Editing a nanobody against a cyanobacterial 2Fe-2S protein

The target was a 2Fe-2S iron-sulfur cluster-binding protein from Cyanophyceae, possibly a single domain of it. The binder was a nanobody. All structures and binding outcomes here were computed, and none was measured in an experiment.

Target sequence: MSVNIKFVLPSGETFLLSGEEGESLLQLKQSYPSELNDLECACEGSLACSTCHVIVDKIHYPMTGEISDEENDMLDLAPKVTATSRLGCQVKLTKQLEGAIFTIPSNNRNTSLSSR

Starting nanobody: QVQLVESGGGLVQAGGSLRLSCAASGNISSIRLWGWYRQTPGSQRELVATIVLIRGEDAGNTNYVDSVKGRFTISGDNAKNTVYLQMSSLKPEDTAVYYCNLSQLPGRTVRLNEYWGQGTQVTVSS

This is the structural model for those sequences.
């Protein structure tokens, strides 16, 4: 069953993307690579990076599932972490997440690469 | 183009009820993500309730922030292109400007068009 979710990019652009129940946001990025280019996911879900960091809206955050100690440890290293942050590779789509809003934080760790 | 007009705000005593309305005019798409937000001076807008309406489906998917569960109900009227927020058991903490928001797909693209209402004041006195 498909799930419709909203993404807010650092540019301010917003997209409504459709994924299947059971897919992670990493898998969704793989279906929409140009739209979700800012969601890097460098470690491909291994919890060895924080580049799949998303900020979840307060309504749907409790519906994203439990956060493991490993994810929490990696989130502590993420720039711009918030009280409703998750690593997208750990968030699986369910019908409860229909209409959820995920915000991709701006990439401050690459300031030397984005300087102009 | 879509315009959103909110109505139904006002002053009410604690424990009372209000129903907010948000009517959309213009081209309405088959998938519509509606939200009610609220904002107090000096704070960011807070998402309060959502409803997802999809053409051909009988019921909208609804969700609420924990602080209003059991007290507020969001609903839609597809014939009138209107969403409502029924607010019951109101508390002084619910005092805010309430905004409706609509996100929809204008065509065969995944890029959303987003629209905001002007806001309606809700004041809950003790």
């Amino acid at each position: 069953m498909s799930v419709n979710i909203k993404f807010v990019l650092p540019s301010g652009e917003t997209f409504l993307l459709s994924g299947e129940e059971g897919e992670s946001l990493l898998q969704l990025k793989q279906s929409y690579p140009s739209e979700l280019n800012d969601l890097e996911c460098a470690c491909e879900g291994s919890l060895a990076c924080s580049t799949c960091h998303v900020i979840v809206d307060k309504i749907h955050y409790p519906m994203t599932g439990e956060i493991s100690d490993e994810e929490n440890d990696m989130l502590d290293l993420a720039p711009k972490v918030t009280a409703t942050s998750r690593l997208g590779c750990q968030v699986k789509l369910t019908k409860q997440l229909e209409g959820a809003i995920f915000t991709i934080p701006s990439n401050n760790r690459n300031t030397s690469l984005s300087s102009r | 183009q879509v315009q959103l007009v909110e109505s139904g705000g006002g002053l009410v005593q604690a424990g009372g009820s209000l129903r907010l309305s948000c009517a959309a005019s213009g081209n309405i798409s088959s998938i519509r993500l509606w939200g009610w937000y609220r904002q107090t001076p000096g704070s960011q807008r807070e998402l309060v309730a959502t409803i997802v309406l999809i053409r051909g489906e009988d019921a909208g998917n609804t969700n609420y922030v924990d602080s209003v569960k059991g007290r507020f109900t969001i609903s839609g009227d597809n014939a009138k292109n209107t969403v409502y927020l029924q607010m019951s058991s109101l508390k002084p903490e619910d005092t805010a400007v309430y905004y409706c928001n609509l996100s929809q797909l204008p065509g065969r693209t995944v890029r959303l068009n987003e629209y905001w209402g002007q806001g309606t004041q809700v004041t809950v006195s003790s």

Numbering runs sequentially along each chain and follows no antibody scheme. Residues belong to the binder unless marked as the target's.

The site had two neighboring parts. CDR1 and CDR3 met a strand surface carrying target Lys6 and the stretch from target Glu13 to Leu17. CDR2 and the framework met loops and a helix around target Ile59, His60, Met63 and Glu98. Each candidate was made from the best design so far and compared with it.

1. With p.Arg111Lys, predicted binding was worse than that of the starting design. In CDR3, Arg111 had formed a salt bridge with target Glu13 and rested on target Phe15. Lysine kept both interactions, so the contacts did not explain the decline. Arginine's broad, flat tip may suit this surface better.

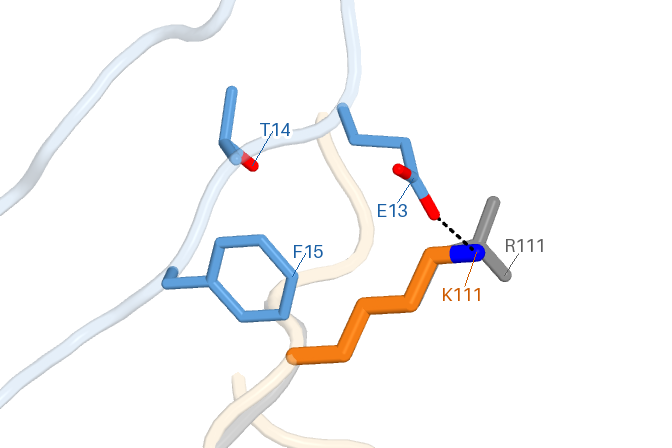
The edit p.Arg111Lys near target Glu13, Thr14 and Phe15, with the old side chain gray, the new one orange and target residues blue. Dashes in these pictures mark polar contacts in a single prediction; a bond that most other predictions lack is treated as absent in the text.

2. The pair p.Thr50Tyr and p.Ser103Tyr brought a large predicted loss. Thr50 in CDR2 had only grazed target Ile59 and His60, while Ser103 in CDR3 had hydrogen-bonded to target Lys6. The candidate could not be placed reliably on the target. Either aromatic ring might have crowded the interface.

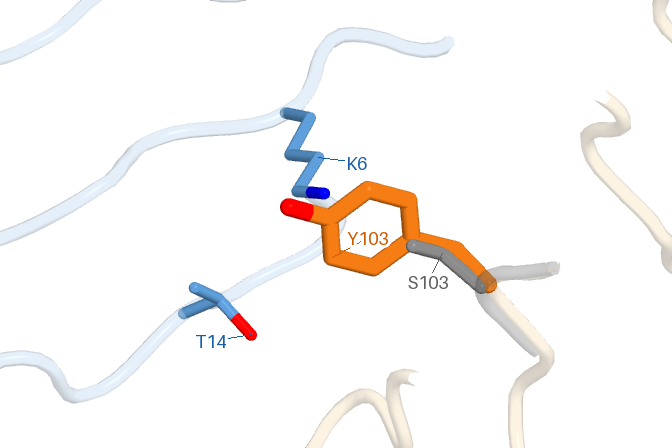
The edit p.Ser103Tyr, laid onto the earlier pose, near target Lys6 and Thr14.

3. The next changes were p.Ile31Leu and p.Leu33Phe, and the computed outcome was a steep decline. Both original CDR1 residues had lain against target Leu16, and Leu33 also against target Lys6. No dependable binding arrangement emerged. Both replacements were hydrophobic, which suggested that shape mattered, though neither could be blamed alone.

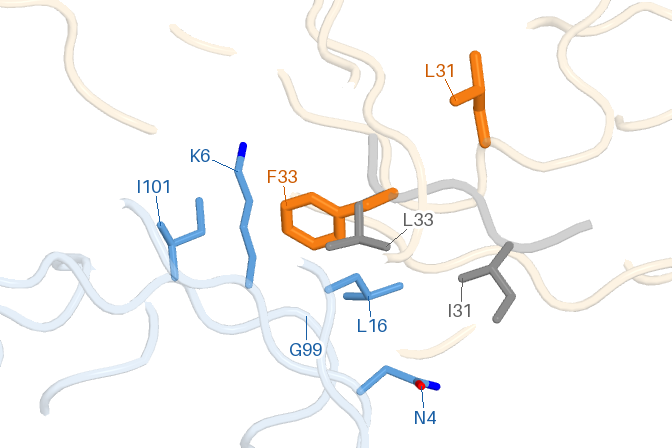
The edits p.Ile31Leu and p.Leu33Phe, laid onto the earlier pose, near target Asn4, Lys6 and Leu16.

4. Once p.Ser103Leu was introduced, the modelled interaction weakened greatly. Serine's hydroxyl had bonded to target Lys6, and without it the binder's position became uncertain. Leucine cannot make that bond and probably put nonpolar bulk beside a charged amine.

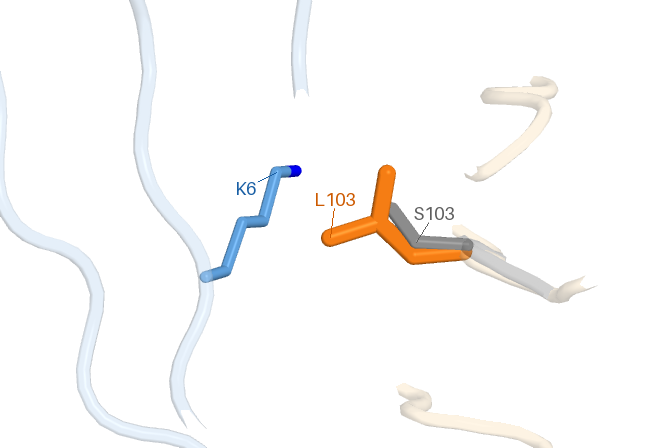
The edit p.Ser103Leu, laid onto the earlier pose, beside target Lys6.

5. The p.Glu114Gln candidate was predicted to reduce binding sharply. Glu114 in CDR3 had formed a salt bridge with target Lys6, and the variant yielded no trustworthy complex. Glutamine is nearly the same size but neutral, so the negative charge was probably what mattered.

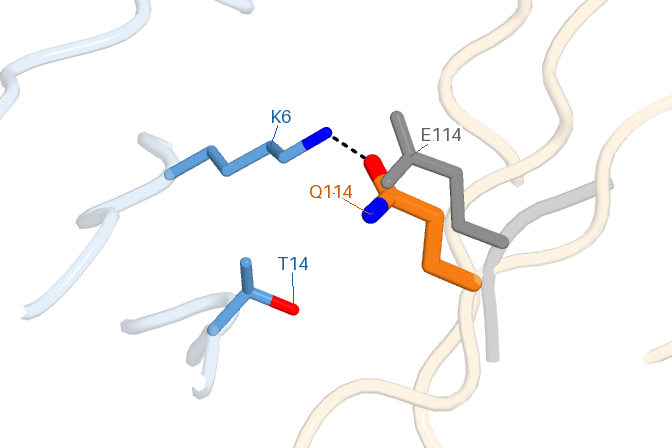
The edit p.Glu114Gln near target Lys6 and Thr14.

6. The edit p.Ile54Met was expected to disfavor binding. Ile54 in CDR2 had merely brushed target Asn4 and Glu98, yet methionine left the placement unresolved. Such light contacts explained little, although the branched isoleucine may have helped shape the loop.

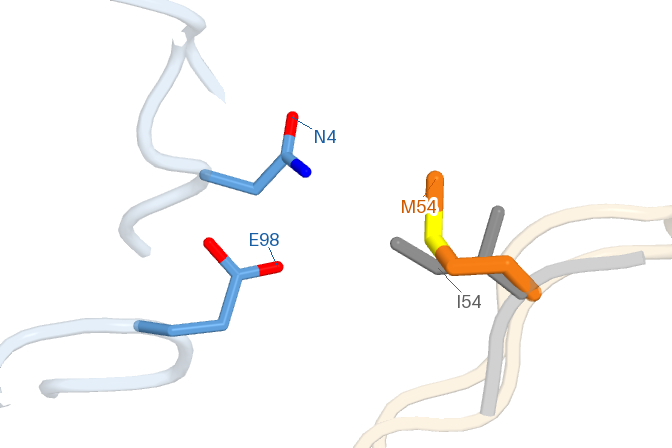
The edit p.Ile54Met near target Asn4 and Glu98.

7. For p.Leu33Ile, computed binding fell below that of the best design so far. Leu33 had sat against target Lys6 and Leu16, whereas isoleucine gave no convincing arrangement. Moving the branch closer to the backbone may have spoiled the fit despite the unchanged size.

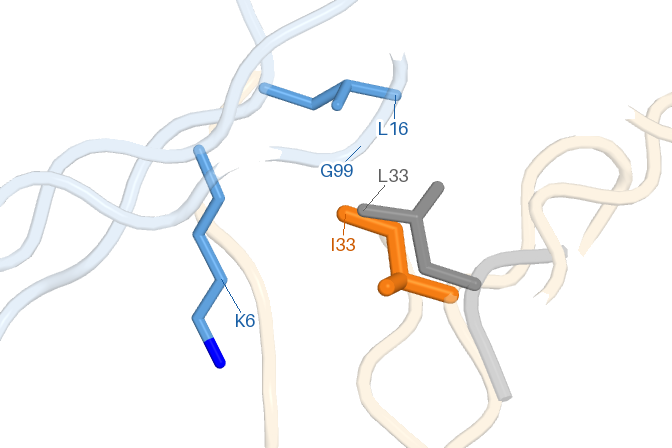
The edit p.Leu33Ile near target Lys6, Leu16 and Gly99.

8. The edit p.Leu112Ser produced a large predicted gain. In CDR3, Leu112 had packed against target Lys6, Thr14, Phe15 and Leu16, with a main-chain hydrogen bond to target Thr14. Serine gave up the packing, kept that bond and added hydrogen bonds involving both the backbone and the hydroxyl of that threonine. Arg111 also settled against target Glu13. A small polar residue apparently suited this stretch of strand better than a hydrophobic one. The edit was carried forward.

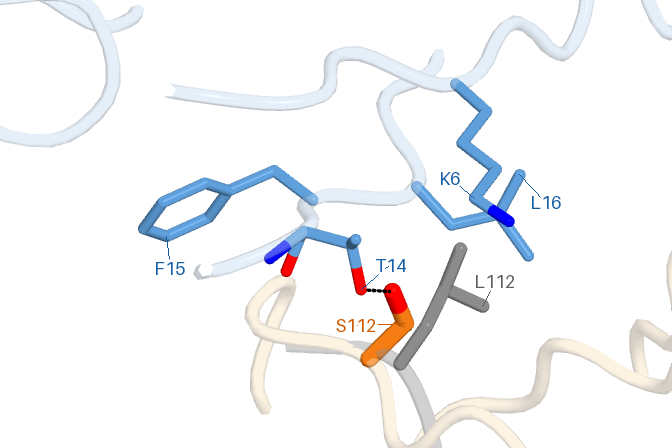
The edit p.Leu112Ser near target Lys6, Thr14, Phe15 and Leu16.

9. When p.Leu33Arg and p.Leu105Gly were made together, the modelled outcome was a severe decline. Leu33 had contacted target Lys6 and Gly99, and Leu105 in CDR3 had covered target Leu16. The candidate had no credible placement. Arginine may have been repelled by the lysine, and glycine removed a hydrophobic side chain, but their effects could not be separated.

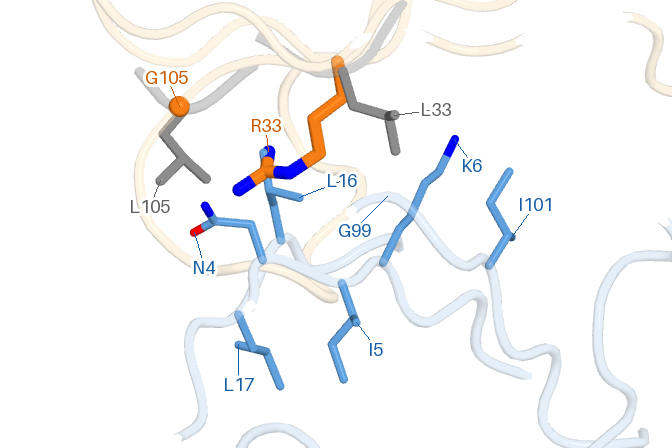
The edits p.Leu33Arg and p.Leu105Gly, laid onto the earlier pose, near target Lys6, Leu16 and Gly99.

10. With p.Arg108Ser in place, the predicted interaction strengthened. Neither residue at this CDR3 position touched the target consistently, so the effect was presumably indirect. Val65 gained contact with target Ile59, Pro106 with target Phe15, and Asn101 bonded to target Lys6. Meanwhile Val110 lost its backbone bond to target Leu16 and its contact with target Leu17, and Arg111 lost its packing against target Glu13. This candidate became the best design so far.

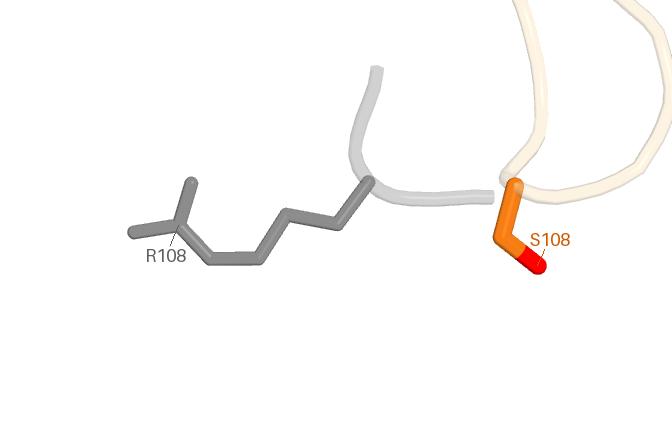
The edit p.Arg108Ser, with the old binder laid onto the new pose and no target residue close enough to draw.

11. The reversion p.Ser112Leu reduced computed binding. In this design, Ser112 had touched target Glu13 and bonded to the backbone of target Thr14, whereas leucine made no lasting contact. Asn113 picked up a bond to target Thr14, but Pro106 left target Phe15. The result again pointed to the value of serine's hydroxyl.

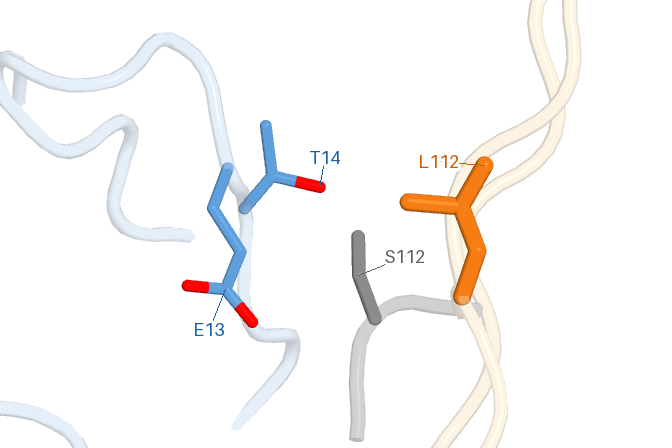
The edit p.Ser112Leu near target Glu13 and Thr14.

12. Applied to the current design, p.Leu33Ile was predicted to disfavor binding. Isoleucine kept leucine's contacts with target Leu16 and Gly99 but exchanged target Lys6 for target Ile5. Val110 regained its hold on the strand, while the new contacts of Val65, Asn101 and Pro106 disappeared. Leucine's shape seemed better suited to lying against the lysine.

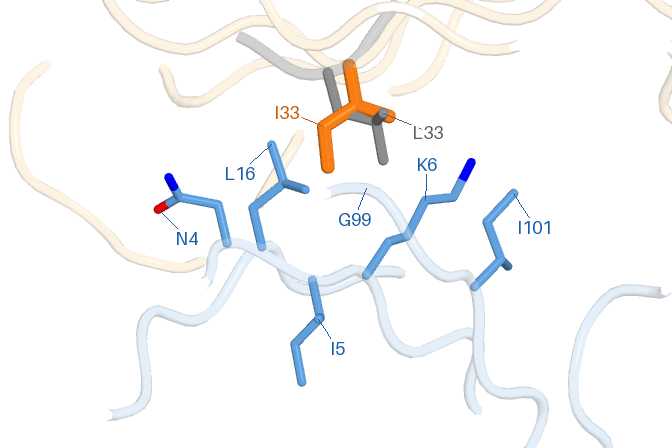
The edit p.Leu33Ile near target Ile5, Lys6, Leu16 and Gly99.

13. With p.Ile28Leu and p.Pro106Ala, expected binding was better than that of the best design so far. Position 28 in CDR1 had no persistent target contact before or after, and Ala106 gave up proline's contact with target Phe15. Elsewhere, Thr50 met target His60, and Asn63 touched target Met63 and bonded to the backbone of target Gln96. Leu33 left target Leu16, and Val65 and Asn101 lost their contacts with target Ile59 and Lys6, respectively. The binder seemed to have reseated itself, though neither edit could be credited alone. Both were kept.

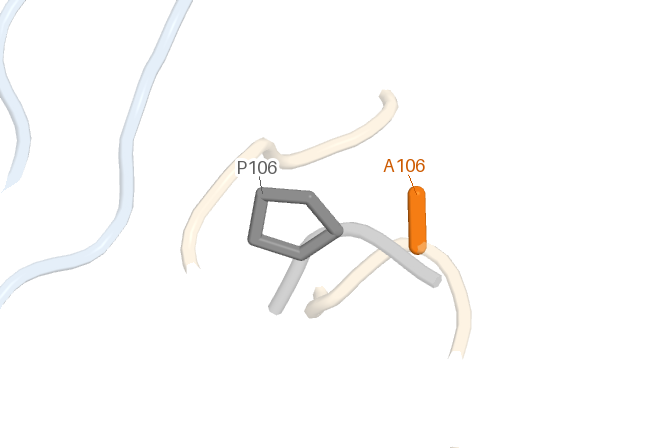
The edit p.Pro106Ala, with the old binder laid onto the new pose and no target residue near enough to show.

14. The consequence of p.Val52Lys was a large computed loss. Val52 in CDR2 had rested against target Glu98. Lysine added a salt bridge to it and a hydrogen bond to target Asn4. However, despite some new contacts elsewhere, Ile31 lost target Asn4, Thr50 lost target His60 and Asn63 lost target Met63. The longer side chain probably won its bonds by shifting the binder.

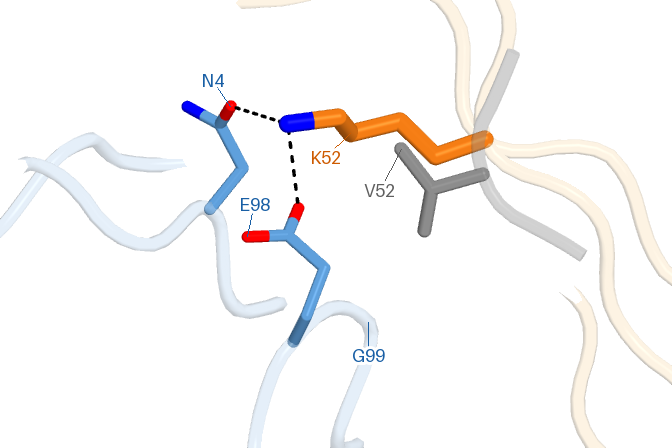
The edit p.Val52Lys near target Asn4, Glu98 and Gly99.

15. The change to p.Ser103Gly led to a predicted decline. Serine had both bonded to and packed against target Lys6, while glycine only skimmed target Leu16. Asn101 took up a bond to the lysine, but the recently gained contacts of Thr50 and Asn63 were lost. Since both leucine and glycine fared worse here, a small side chain with a hydroxyl seemed the best match.

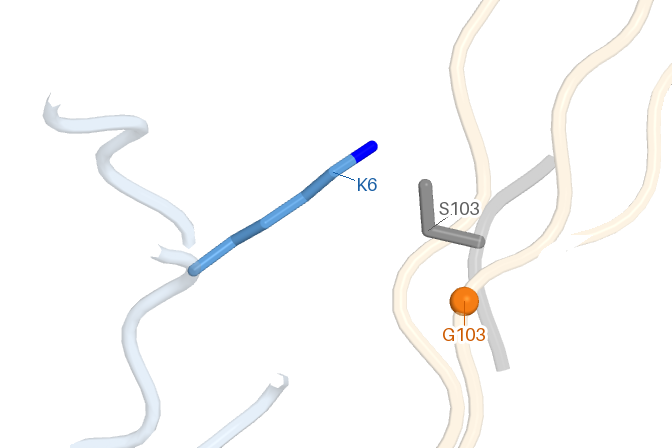
The edit p.Ser103Gly beside target Lys6.

16. Once p.Ser112Leu was introduced into this design, the modelled interaction weakened. Leucine recovered its original broad packing and kept the main-chain bond to target Thr14, but lacked serine's additional hydrogen bonds to that residue. Contacts from Ile31, Leu33 and Thr50 were also lost, although Leu33 regained target Leu16. The extra packing apparently did not make up for the polar bonds.

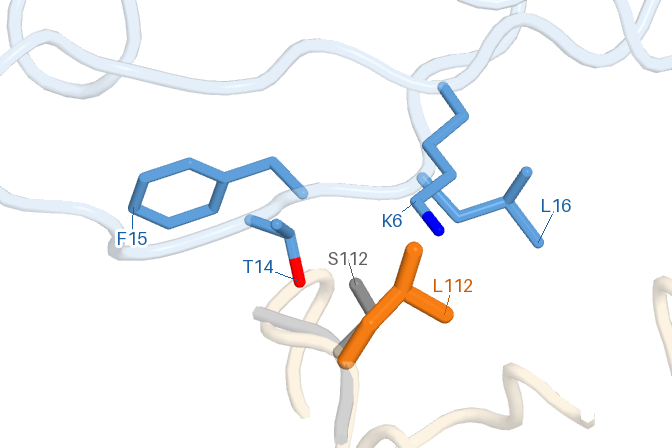
The edit p.Ser112Leu near target Lys6, Thr14, Phe15 and Leu16.

17. The p.Val52His candidate was expected to reduce binding greatly. Histidine replaced valine's packing against target Glu98 with a hydrogen bond and reached target Asn4. As with lysine, Ile31, Thr50 and Asn63 lost their contacts with target Asn4, His60 and Met63. Both results suggested that a larger polar residue here disturbed the surrounding fit.

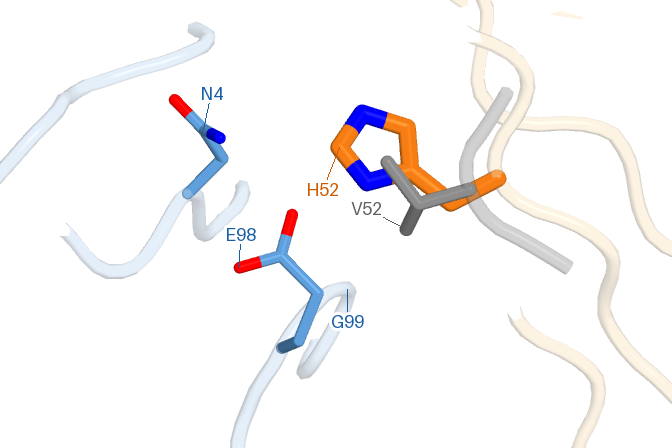
The edit p.Val52His near target Asn4, Glu98 and Gly99.

The best design overall was candidate 13, carrying p.Ile28Leu, p.Pro106Ala, p.Arg108Ser and p.Leu112Ser. It was predicted to bind far better than the starting nanobody, with a confidently modelled interface.

Final nanobody: QVQLVESGGGLVQAGGSLRLSCAASGNLSSIRLWGWYRQTPGSQRELVATIVLIRGEDAGNTNYVDSVKGRFTISGDNAKNTVYLQMSSLKPEDTAVYYCNLSQLAGSTVRSNEYWGQGTQVTVSS

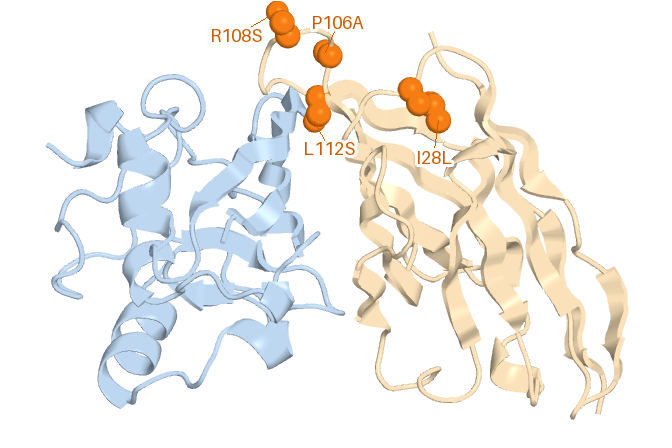
The final complex, with the target pale blue, the binder pale orange and side chains that differ from the start shown as orange spheres.

Against this target, the predictions favored a CDR3 hydrogen-bonded along the target's strand. Serine was preferred to leucine at position 112, opposite target Thr14, and arginine to lysine at 111, opposite target Glu13 and Phe15. Val110 added a backbone bond to target Leu16, with Leu105 packing against the same residue. Target Lys6 was best served by a negative charge at 114, a small hydroxyl side chain at 103 and leucine at 33.

On the other part of the site, the predictions favored compact Val52 against target Glu98 and isoleucine at 54, in an arrangement that kept Thr50 and Asn63 against target His60. Positions with no steady contact, such as 108, also offered room for gains. They argued against neutralizing Glu114, enlarging or removing the side chain at 103, changing the branching at 33, and placing larger polar residues at 52, even when these formed attractive new bonds.